The target is the MIP18 family-like domain-containing protein, and the binder is a nanobody, a single antibody domain whose residues are numbered here sequentially along the chain.

Target sequence: MSEDLKKKVIEALETVTDPEIGIDVYNLGLIYDIRVVDEKTVKIAMSLTTMFCPLAATLPLMIIDVLKEKLGVDADVDIVYDPPWTPLRMTEKGRQMFKERFGYDIVEEYAKSTQEARE

Starting binder sequence: QVQLVESGGGLVQAGGSLRLSCAASGFDLSRSSLYWYRQAPGKEREWVAAIDKDSGGTRYADSVKGRFTISRDNAKNTVYLQMNSLKPEDTAVYYCNVNPGVGGILNHPYWGQGTQVTVSA

A model of the two together, with the target as the first chain:
């Protein structure tokens, strides 16, 4: 029941694209948590690819609209700045979409850079 | 070649203050947002503060809000972290980080080598 709704929410989120990157908010790893409150209400915690993103008000509203339109669900969407988003949060699908679109593997580059700083 | 060098760390008693610096070479810091992270032994690296390239707007982790201040000196191509009211739990290696992008797209993160901050009780 709530797992079925969560799957439908994820499918709907995959139609909401970050307009600067051209990859959906779910596969970018911007969705930190999805909590089903009841049959008509979900709470979503999300972040942005940069902390100072001018789309901070826009993406939550797009998510709210899509979930209402596709599922009849009311969404309470909160922006979380801590922890900051990193490319390591991307799904494997998002990682491949990024590589195809931009020509490099941002997950690999980020992981290598962070690993070198530790050593 | 891009380099970031942190400095200003040291040993300080609880309640004291330190000012960390992140000096850049091969890169203009006025054109990139800069982040401070820290990593205590045996823990994951955690975000501390950030400063925006355009507006100079700042954000802070809840654990340091009100105690730490991030600032920028473009003439010196340097970003600072003023740390006040230091606590033993602030003990960590502090790293600065930039991720210059093209058109707002994340590209290649650069990290400094870190500066140790030790806060004694």
């Amino acid at each position: 029941m709530s797992e079925d709704l969560k799957k439908k929410v994820i499918e709907a989120l995959e139609t909401v694209t970050d307009p600067e990157i051209g990859i959906d908010v779910y596969n970018l790893g911007l969705i930190y948590d999805i909590r089903v409150v009841d049959e008509k209400t979900v709470k979503i915690a999300m972040s942005l690819t940069t902390m100072f993103c001018p789309l901070a008000a826009t993406l939550p509203l797009m998510i709210i609209d899509v979930l209402k339109e596709k599922l009849g669900v009311d969404a309470d969407v909160d922006i979380v700045y801590d922890p900051p988003w990193t490319p390591l949060r991307m799904t494997e699908k998002g990682r491949q979409m990024f590589k195809e679109r931009f020509g490099y593997d941002i997950v690999e580059e980020y992981a290598k850079s962070t690993q070198e700083a530790r050593e | 070649q891009v380099q970031l060098v942190e400095s200003g760390g040291g040993l300080v008693q609880a309640g004291g203050s330190l000012r960390l610096s992140c000096a850049a070479s091969g890169f203009d810091l006025s054109r990139s947002s800069l982040y401070w992270y820290r990593q205590a032994p045996g823990k994951e690296r955690e975000w501390v503060a950030a400063i925006d390239k355009d507006s100079g707007g700042t954000r802070y982790a809840d654990s340091v809000k009100g105690r730490f201040t991030i600032s920028r000196d473009n003439a010196k191509n340097t970003v600072y972290l003023q740390m006040n009211s230091l606590k033993p739990e602030d003990t960590a290696v502090y790293y600065c980080n930039v991720n210059p992008g093209v058109g707002g797209i994340l590209n290649h993160p650069y990290w400094g080598q870190g500066t140790q901050v030790t806060v004694s009780a």

Every structure and every verdict on binding below is computed from a modeled interface, and none has been measured.

The first candidate changed one residue in the middle of the binder's CDR3 loop, L106P. What was modeled here appeared to enhance binding to the target. In the starting design, L106 packed on the target's W85 and I106, and its backbone hydrogen-bonded to the target's Y104. P106 kept all of that and added contact with F98. Nearby, the binder's G104 gained a backbone hydrogen bond to T49, and H108 one to E109. A likely reason is that proline stayed nonpolar, as this greasy patch demands, while its rigid ring helped hold the loop in a favorable shape. L106P was carried forward, and the design containing it became the incumbent.

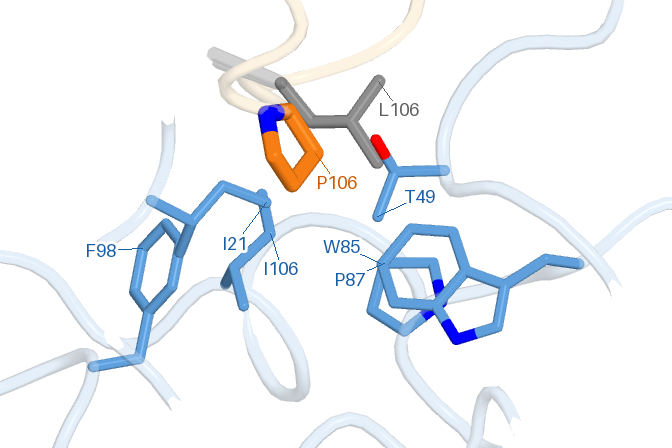
Binder mutation L106P, with the old side chain in gray, the new one in orange and the target's residues, including W85, F98 and I106, in blue. Throughout, dashed lines are the polar contacts of just the one model drawn; the text counts only contacts that most of the models share.

The next candidate combined three CDR3 mutations, N99D + N107V + P109A. So here's the deal with it: it was predicted to bind the target far worse. In the incumbent, N107 packed on the target's Y104 and P109 on Y110 and S113, while N99 had no steady partner. With all three changed, the model no longer settled on a reliable placement, so there are no new contacts to compare. The loss belongs to the set, and no single mutation can be blamed. The incumbent stayed as it was.

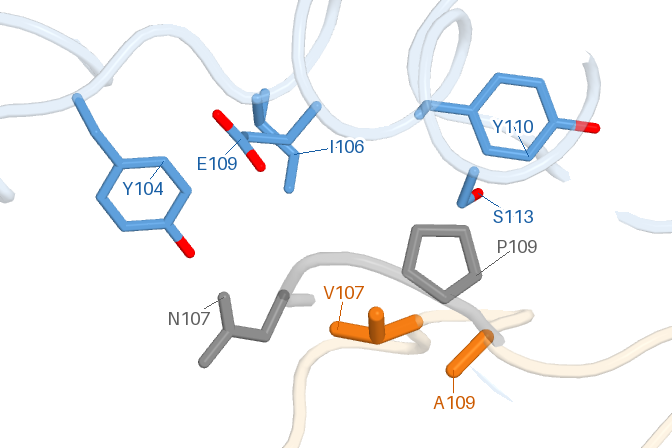
Binder mutations N107V and P109A, near the target's Y104, I106, E109, Y110 and S113.

S33D + R59K + I105V came next, touching CDR1, CDR2 and CDR3 at once. Carrying these, the binder was probably far weaker than the incumbent. S33 had packed on the target's F52. R59 had packed on M51, F52 and Y81, and its side chain had hydrogen-bonded to the backbone of M51. I105 had sat against F98 and F102. Again no dependable placement emerged. Valine is smaller than isoleucine and may have filled the pocket less well, but the three effects cannot be separated. None of the mutations was kept.

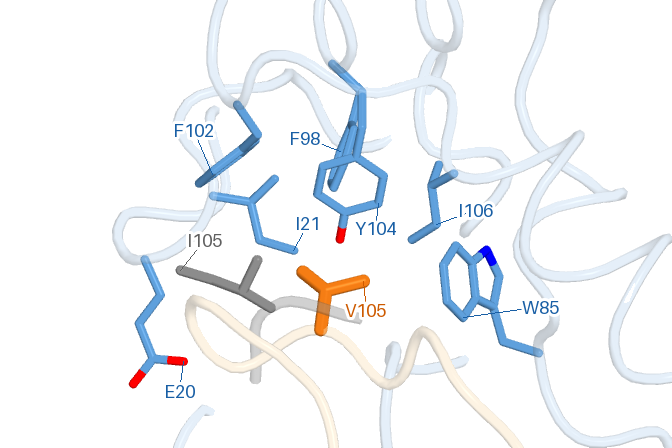
Binder mutation I105V, near the target's I21, W85, F98, F102 and I106.

The following candidate tested N99D alone, near the start of CDR3. Binding to the target after the change was reduced, tentatively, by this prediction. Neither N99 nor D99 had a steady contact with the target; the only recorded difference was that the binder's P106 no longer packed on F98. That is thin evidence. The mutation did swap a neutral side chain for a negative one, and the target's helix carries acidic residues such as E109 and E116, so an unfavorable charge is a reasonable guess. N99 was retained.

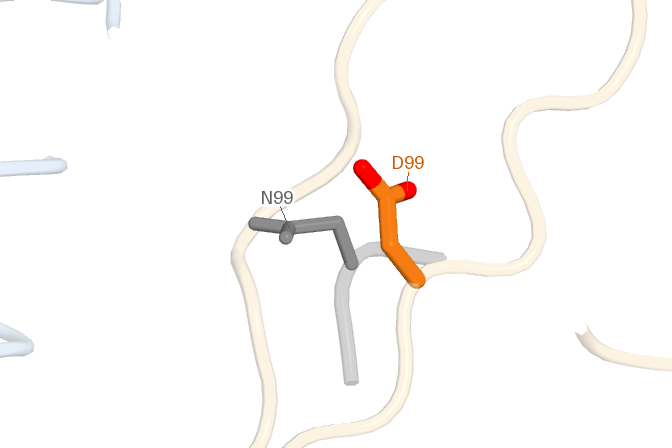
Binder mutation N99D, with no target residue close enough to be drawn.

G57E placed a large, charged side chain in CDR2, where glycine had made only a glancing contact with the target's F52. The candidate's predicted affinity for the target decreased. E57 did pack on F52, but three hydrogen bonds in CDR3 disappeared: from the backbone of G104 to T49, from the backbone of P106 to Y104, and from H108 to E109. The new contact probably did not repay those losses. The incumbent kept G57.

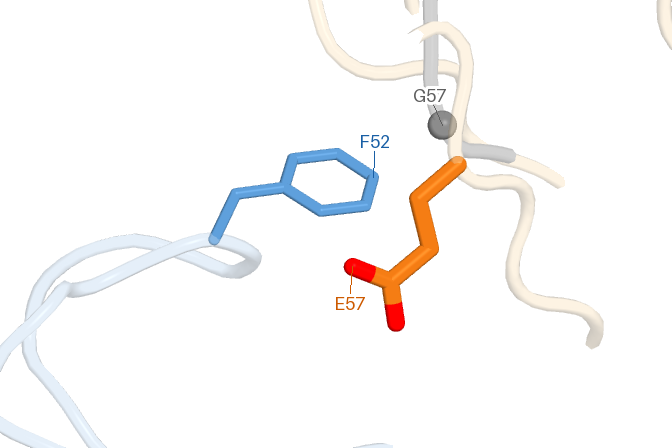
Binder mutation G57E, beside the target's F52.

A further CDR2 candidate carried A50S + D52S + T58V. What was modeled in this case appeared to impair binding to the target severely. A50 and D52 had both packed on the target's F52, and T58 had grazed it. After the changes the model gave no trustworthy placement. One possible factor is that serine at position 50 put a polar group against an aromatic ring, but the three mutations came together and their shares are unknown. All were dropped.

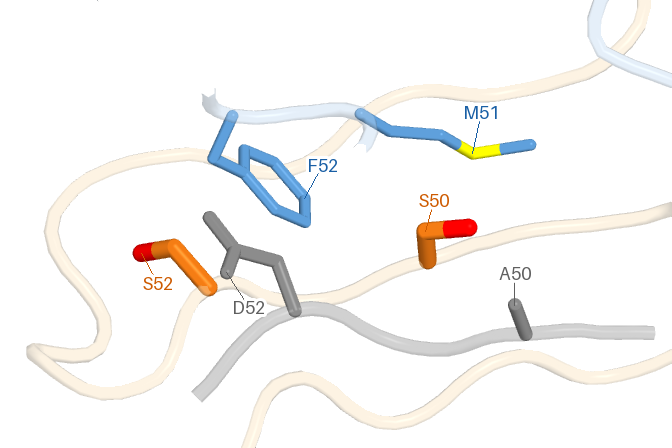
Binder mutations A50S and D52S, near the target's M51 and F52.

Then came G103R + H108R + P109A, all in CDR3. The deal with this one: it was predicted to bind the target better. H108 had hydrogen-bonded to the target's E109 and packed on S113; R108 kept the packing and formed a salt bridge with E116. A109 still packed on Y110 and gained a backbone hydrogen bond to S113, though it gave up P109's side-chain packing there. R103, like G103, only brushed E20. Some contacts of I105 and P106 were lost, while Y35, Y37 and A50 gained packing. Positive charge facing an acidic helix plausibly helped, though the set was not dissected. All three mutations joined the incumbent.

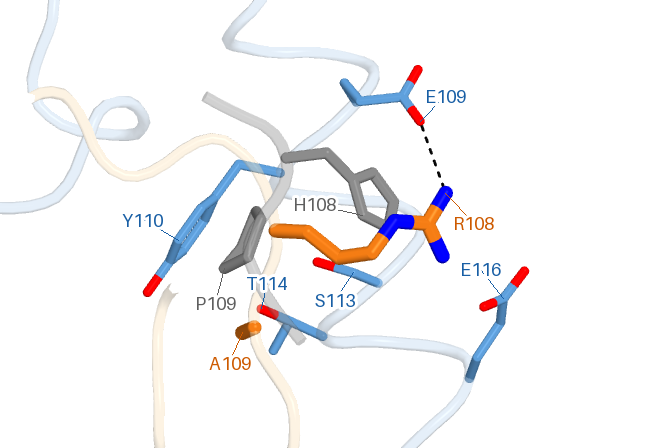
Binder mutations H108R and P109A, near the target's E109, Y110, S113, T114 and E116.

The next candidate, Y35P + G57V + N107T, spanned all three CDRs. Carrying it, the binder was probably far weaker than the incumbent. Y35 had packed on the target's M51 and P84, G57 had lightly touched F52, and N107 had packed on Y104 and I106 with a hydrogen bond to Y104. No reliable placement survived. Replacing Y35 removed an aromatic side chain from a nonpolar contact, which may have contributed, but nothing isolates it. The incumbent was unchanged.

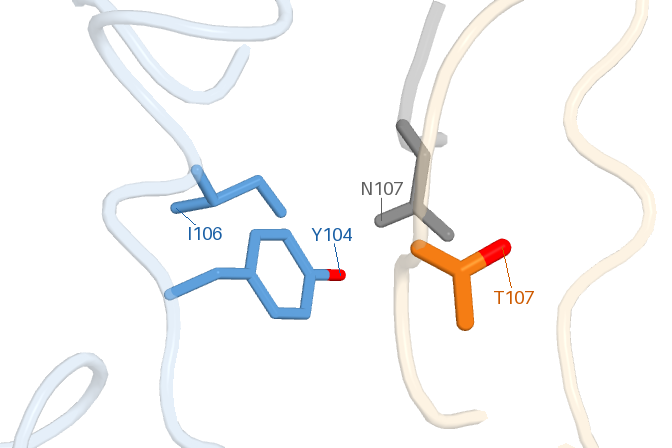
Binder mutation N107T, near the target's Y104 and I106.

R59E reversed the charge of a central CDR2 residue. Binding to the target after it was sharply reduced, again tentatively and by prediction. R59 had packed on the target's M51, F52 and Y81 and hydrogen-bonded both to the backbone of M51 and to Y81. With E59, the model could not place the binder reliably. Glutamate is shorter and oppositely charged, so it probably could not replace arginine's combination of packing and hydrogen bonding. R59 stayed.

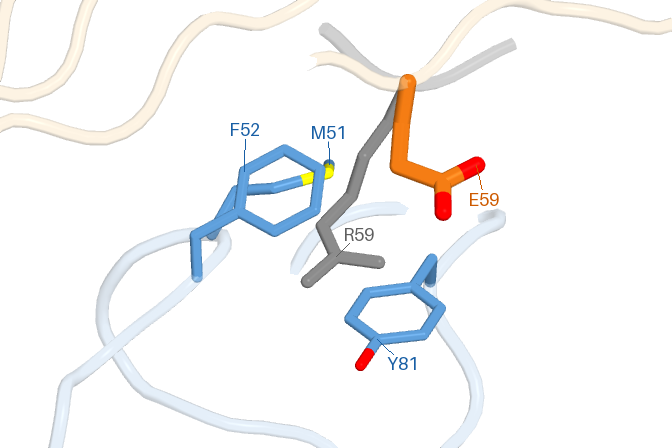
Binder mutation R59E, near the target's M51, F52 and Y81.

P106G returned to the position changed first. The candidate's predicted affinity for the target decreased greatly. P106 had been packing on the target's W85 and P87; glycine has no side chain to do so, and it makes a loop more flexible. Either effect could underlie the failure to find a dependable placement. P106 remained in the incumbent.

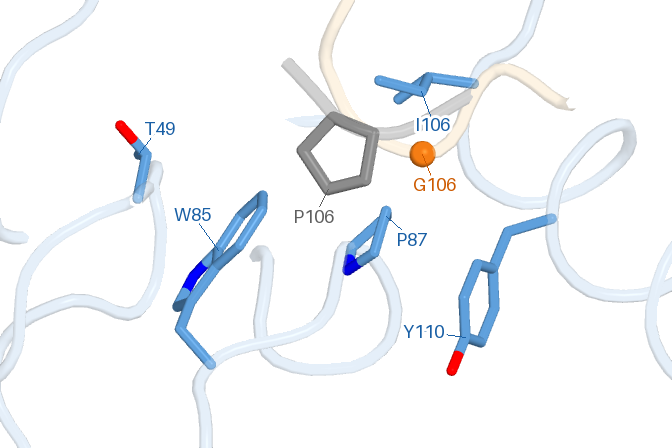
Binder mutation P106G, near the target's W85, P87 and I106.

S33D, seen earlier in a group, was now tried alone in CDR1. What was modeled here appeared to enhance binding to the target. Both S33 and D33 packed on the target's F52, so the direct contact barely explains the gain. Elsewhere, the binder's P100 began packing on I106 and Y110, while N99 lost a hydrogen bond to Y110 and the packing of Y37 on P84 and A50 on M51 disappeared. The net benefit remains poorly explained. S33D was carried forward.

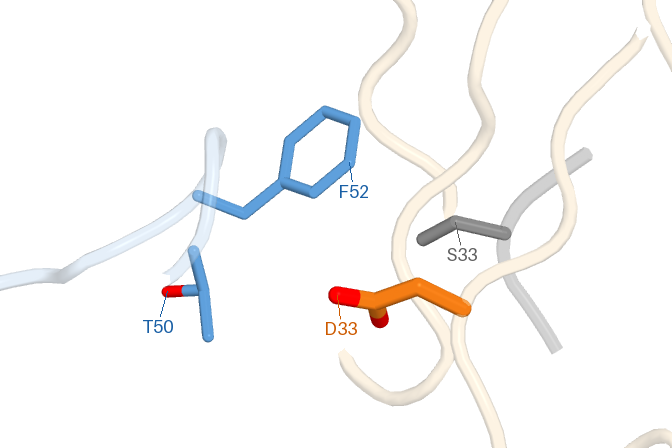
Binder mutation S33D, near the target's T50 and F52.

N99D was then repeated in this new background. The deal this time was a prediction of far worse binding to the target. N99 had been packing on the target's Y110; D99 had no steady contact, and the whole binder shifted. P100 lost I106 and Y110, and R59 lost its hydrogen bond to Y81, although I105 and P106 picked up new packing. As before, a negative charge seemed unwelcome here. N99 was kept.

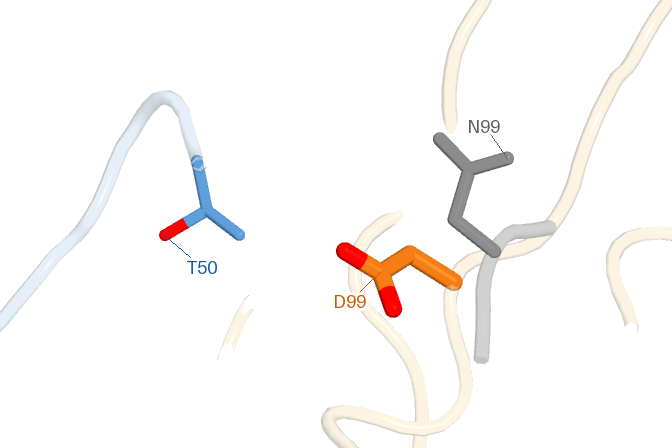
Binder mutation N99D, near the target's T50, with the old binder laid onto the new placement.

N107V, also seen before in a group, was tested alone. Carrying it, the binder was probably weaker than the incumbent. N107 had only lightly touched the target's Y104 and E109, whereas V107 packed on I106 and made a backbone-to-backbone hydrogen bond with Y110. Yet P100 lost its packing on I106 and Y110, and G101 lost a backbone hydrogen bond to Y104. Valine's side chain cannot hydrogen-bond, which may matter beside the polar groups of Y104 and E109. N107 stayed.

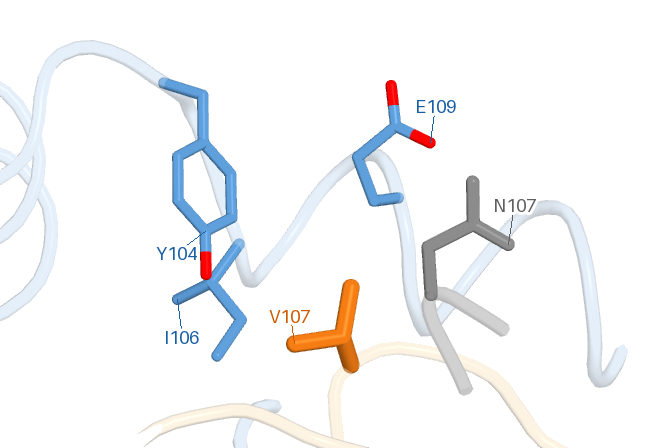
Binder mutation N107V, near the target's Y104, I106 and E109, with the old binder laid onto the new placement.

The next candidate was R59K + G101L + P106R. Binding to the target after these changes was strongly reduced, tentatively, in the model. K59 still packed on the target's M51, F52 and Y81 but lost both of arginine's hydrogen bonds. L101 and R106 had no steady contacts, and the binder shifted, with V102 losing I21 and F98. Lysine's simpler charged group may be a poorer substitute for arginine, but the three mutations were not separated. None was kept.

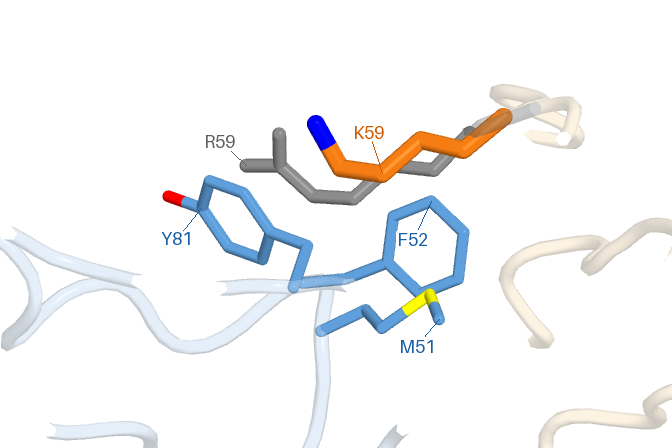
Binder mutation R59K, near the target's M51, F52 and Y81.

D52N + G57E + G101V joined two CDR2 mutations to one in CDR3. The candidate's predicted affinity for the target increased. N52 packed on the target's F52 as D52 had, E57 added packing there, and V101 exchanged a backbone hydrogen bond to Y104 for packing on T50. The binder shifted: N99 regained its hydrogen bond to Y110 and R103 packed on F102, while P100 lost I106 and Y110. G57E had looked unfavorable alone, so its effect may depend on its companions or the background. All three mutations entered the incumbent.

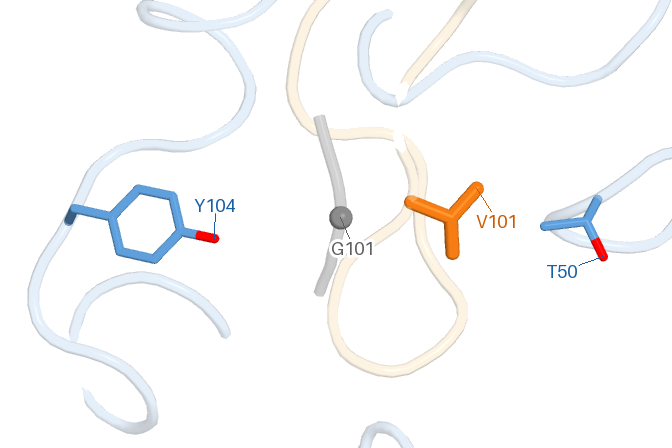
Binder mutation G101V, near the target's T50 and Y104.

G56S + N99D + N107V followed. What was modeled in this case appeared to impair binding to the target severely. S56, like G56, had no steady contact. D99 kept the hydrogen bond to the target's Y110 and even packed on it, so lost contact at that position cannot be the explanation. V107 kept I106 but lost both packing on and hydrogen bonding to Y104, and R108 lost its salt bridge with E109. The loss of polar partners fits the result, without assigning blame. The incumbent stood.

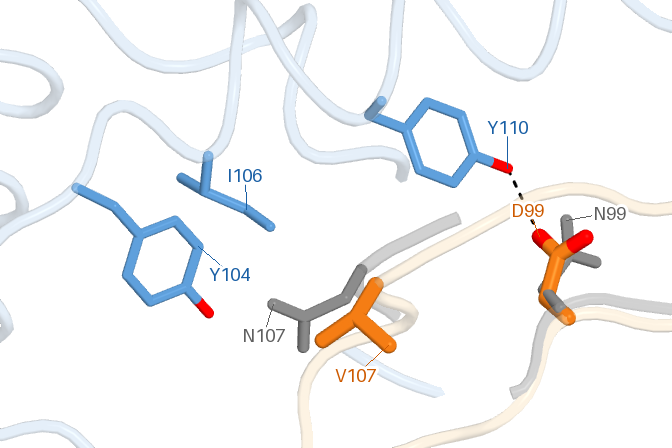
Binder mutations N99D and N107V, near the target's Y104, I106 and Y110.

N99D was examined alone once more. The deal with this candidate was that it was predicted to bind the target far worse. D99 lost the hydrogen bond to the target's Y110, and packing disappeared between A50 and M51, R103 and F102, and I105 and W85. The binder's D62 also came close to the target's D82, a pairing of like charges. An added negative charge again offers a plausible, unproven reason. N99 was retained.

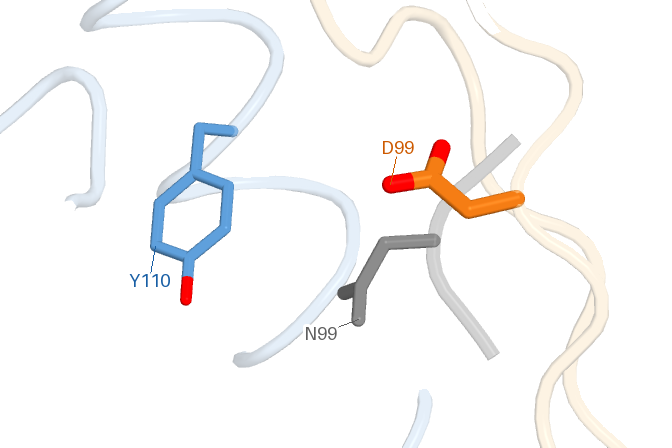
Binder mutation N99D, near the target's Y110.

The best design overall was therefore the incumbent that had gained D52N + G57E + G101V, on top of L106P, G103R + H108R + P109A and S33D. It was predicted to bind far better than the starting design.

Final binder sequence: QVQLVESGGGLVQAGGSLRLSCAASGFDLSRSDLYWYRQAPGKEREWVAAINKDSGETRYADSVKGRFTISRDNAKNTVYLQMNSLKPEDTAVYYCNVNPVVRGIPNRAYWGQGTQVTVSA

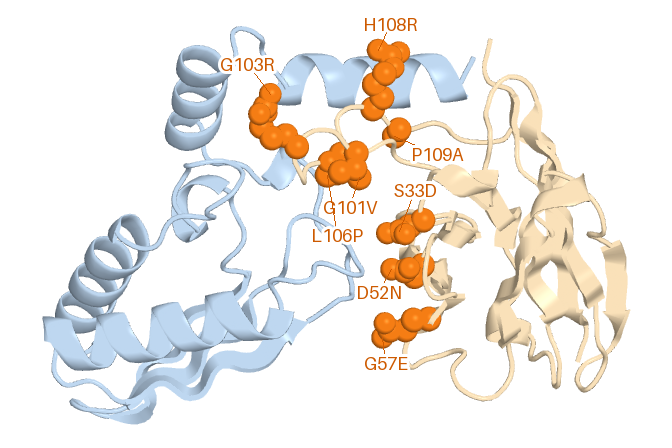
The whole final complex, with the target in pale blue, the binder in pale orange and the side chains that differ from the start as orange spheres.

For this target, the predictions favor a binder that covers two neighboring surfaces. Around the target's M51, F52, Y81 and P84, they favor aromatic residues at Y35 and W47, a small nonpolar residue at A50, and arginine at R59, where glutamate failed alone and lysine failed in company. D33 was favored when tested alone; N52, E57 and V101 are supported only as a set, and E57 alone was unfavorable in an earlier background.

Around W85, F98 and I106, the predictions favor nonpolar CDR3 side chains: I105, and P106, which outdid leucine and which glycine could not replace. Along the helix bearing E109, Y110 and E116, they favor R108 for its salt bridges and neutral, polar N99 and N107. The choice of A109 is less certain, since P109A appeared in both a favorable and an unfavorable group. The clearest things to avoid are aspartate at position 99, which was unfavorable in every background tried, valine at 107, and the loss of R59 or P106. More contacts alone are no guarantee: several weaker candidates gained some while losing others.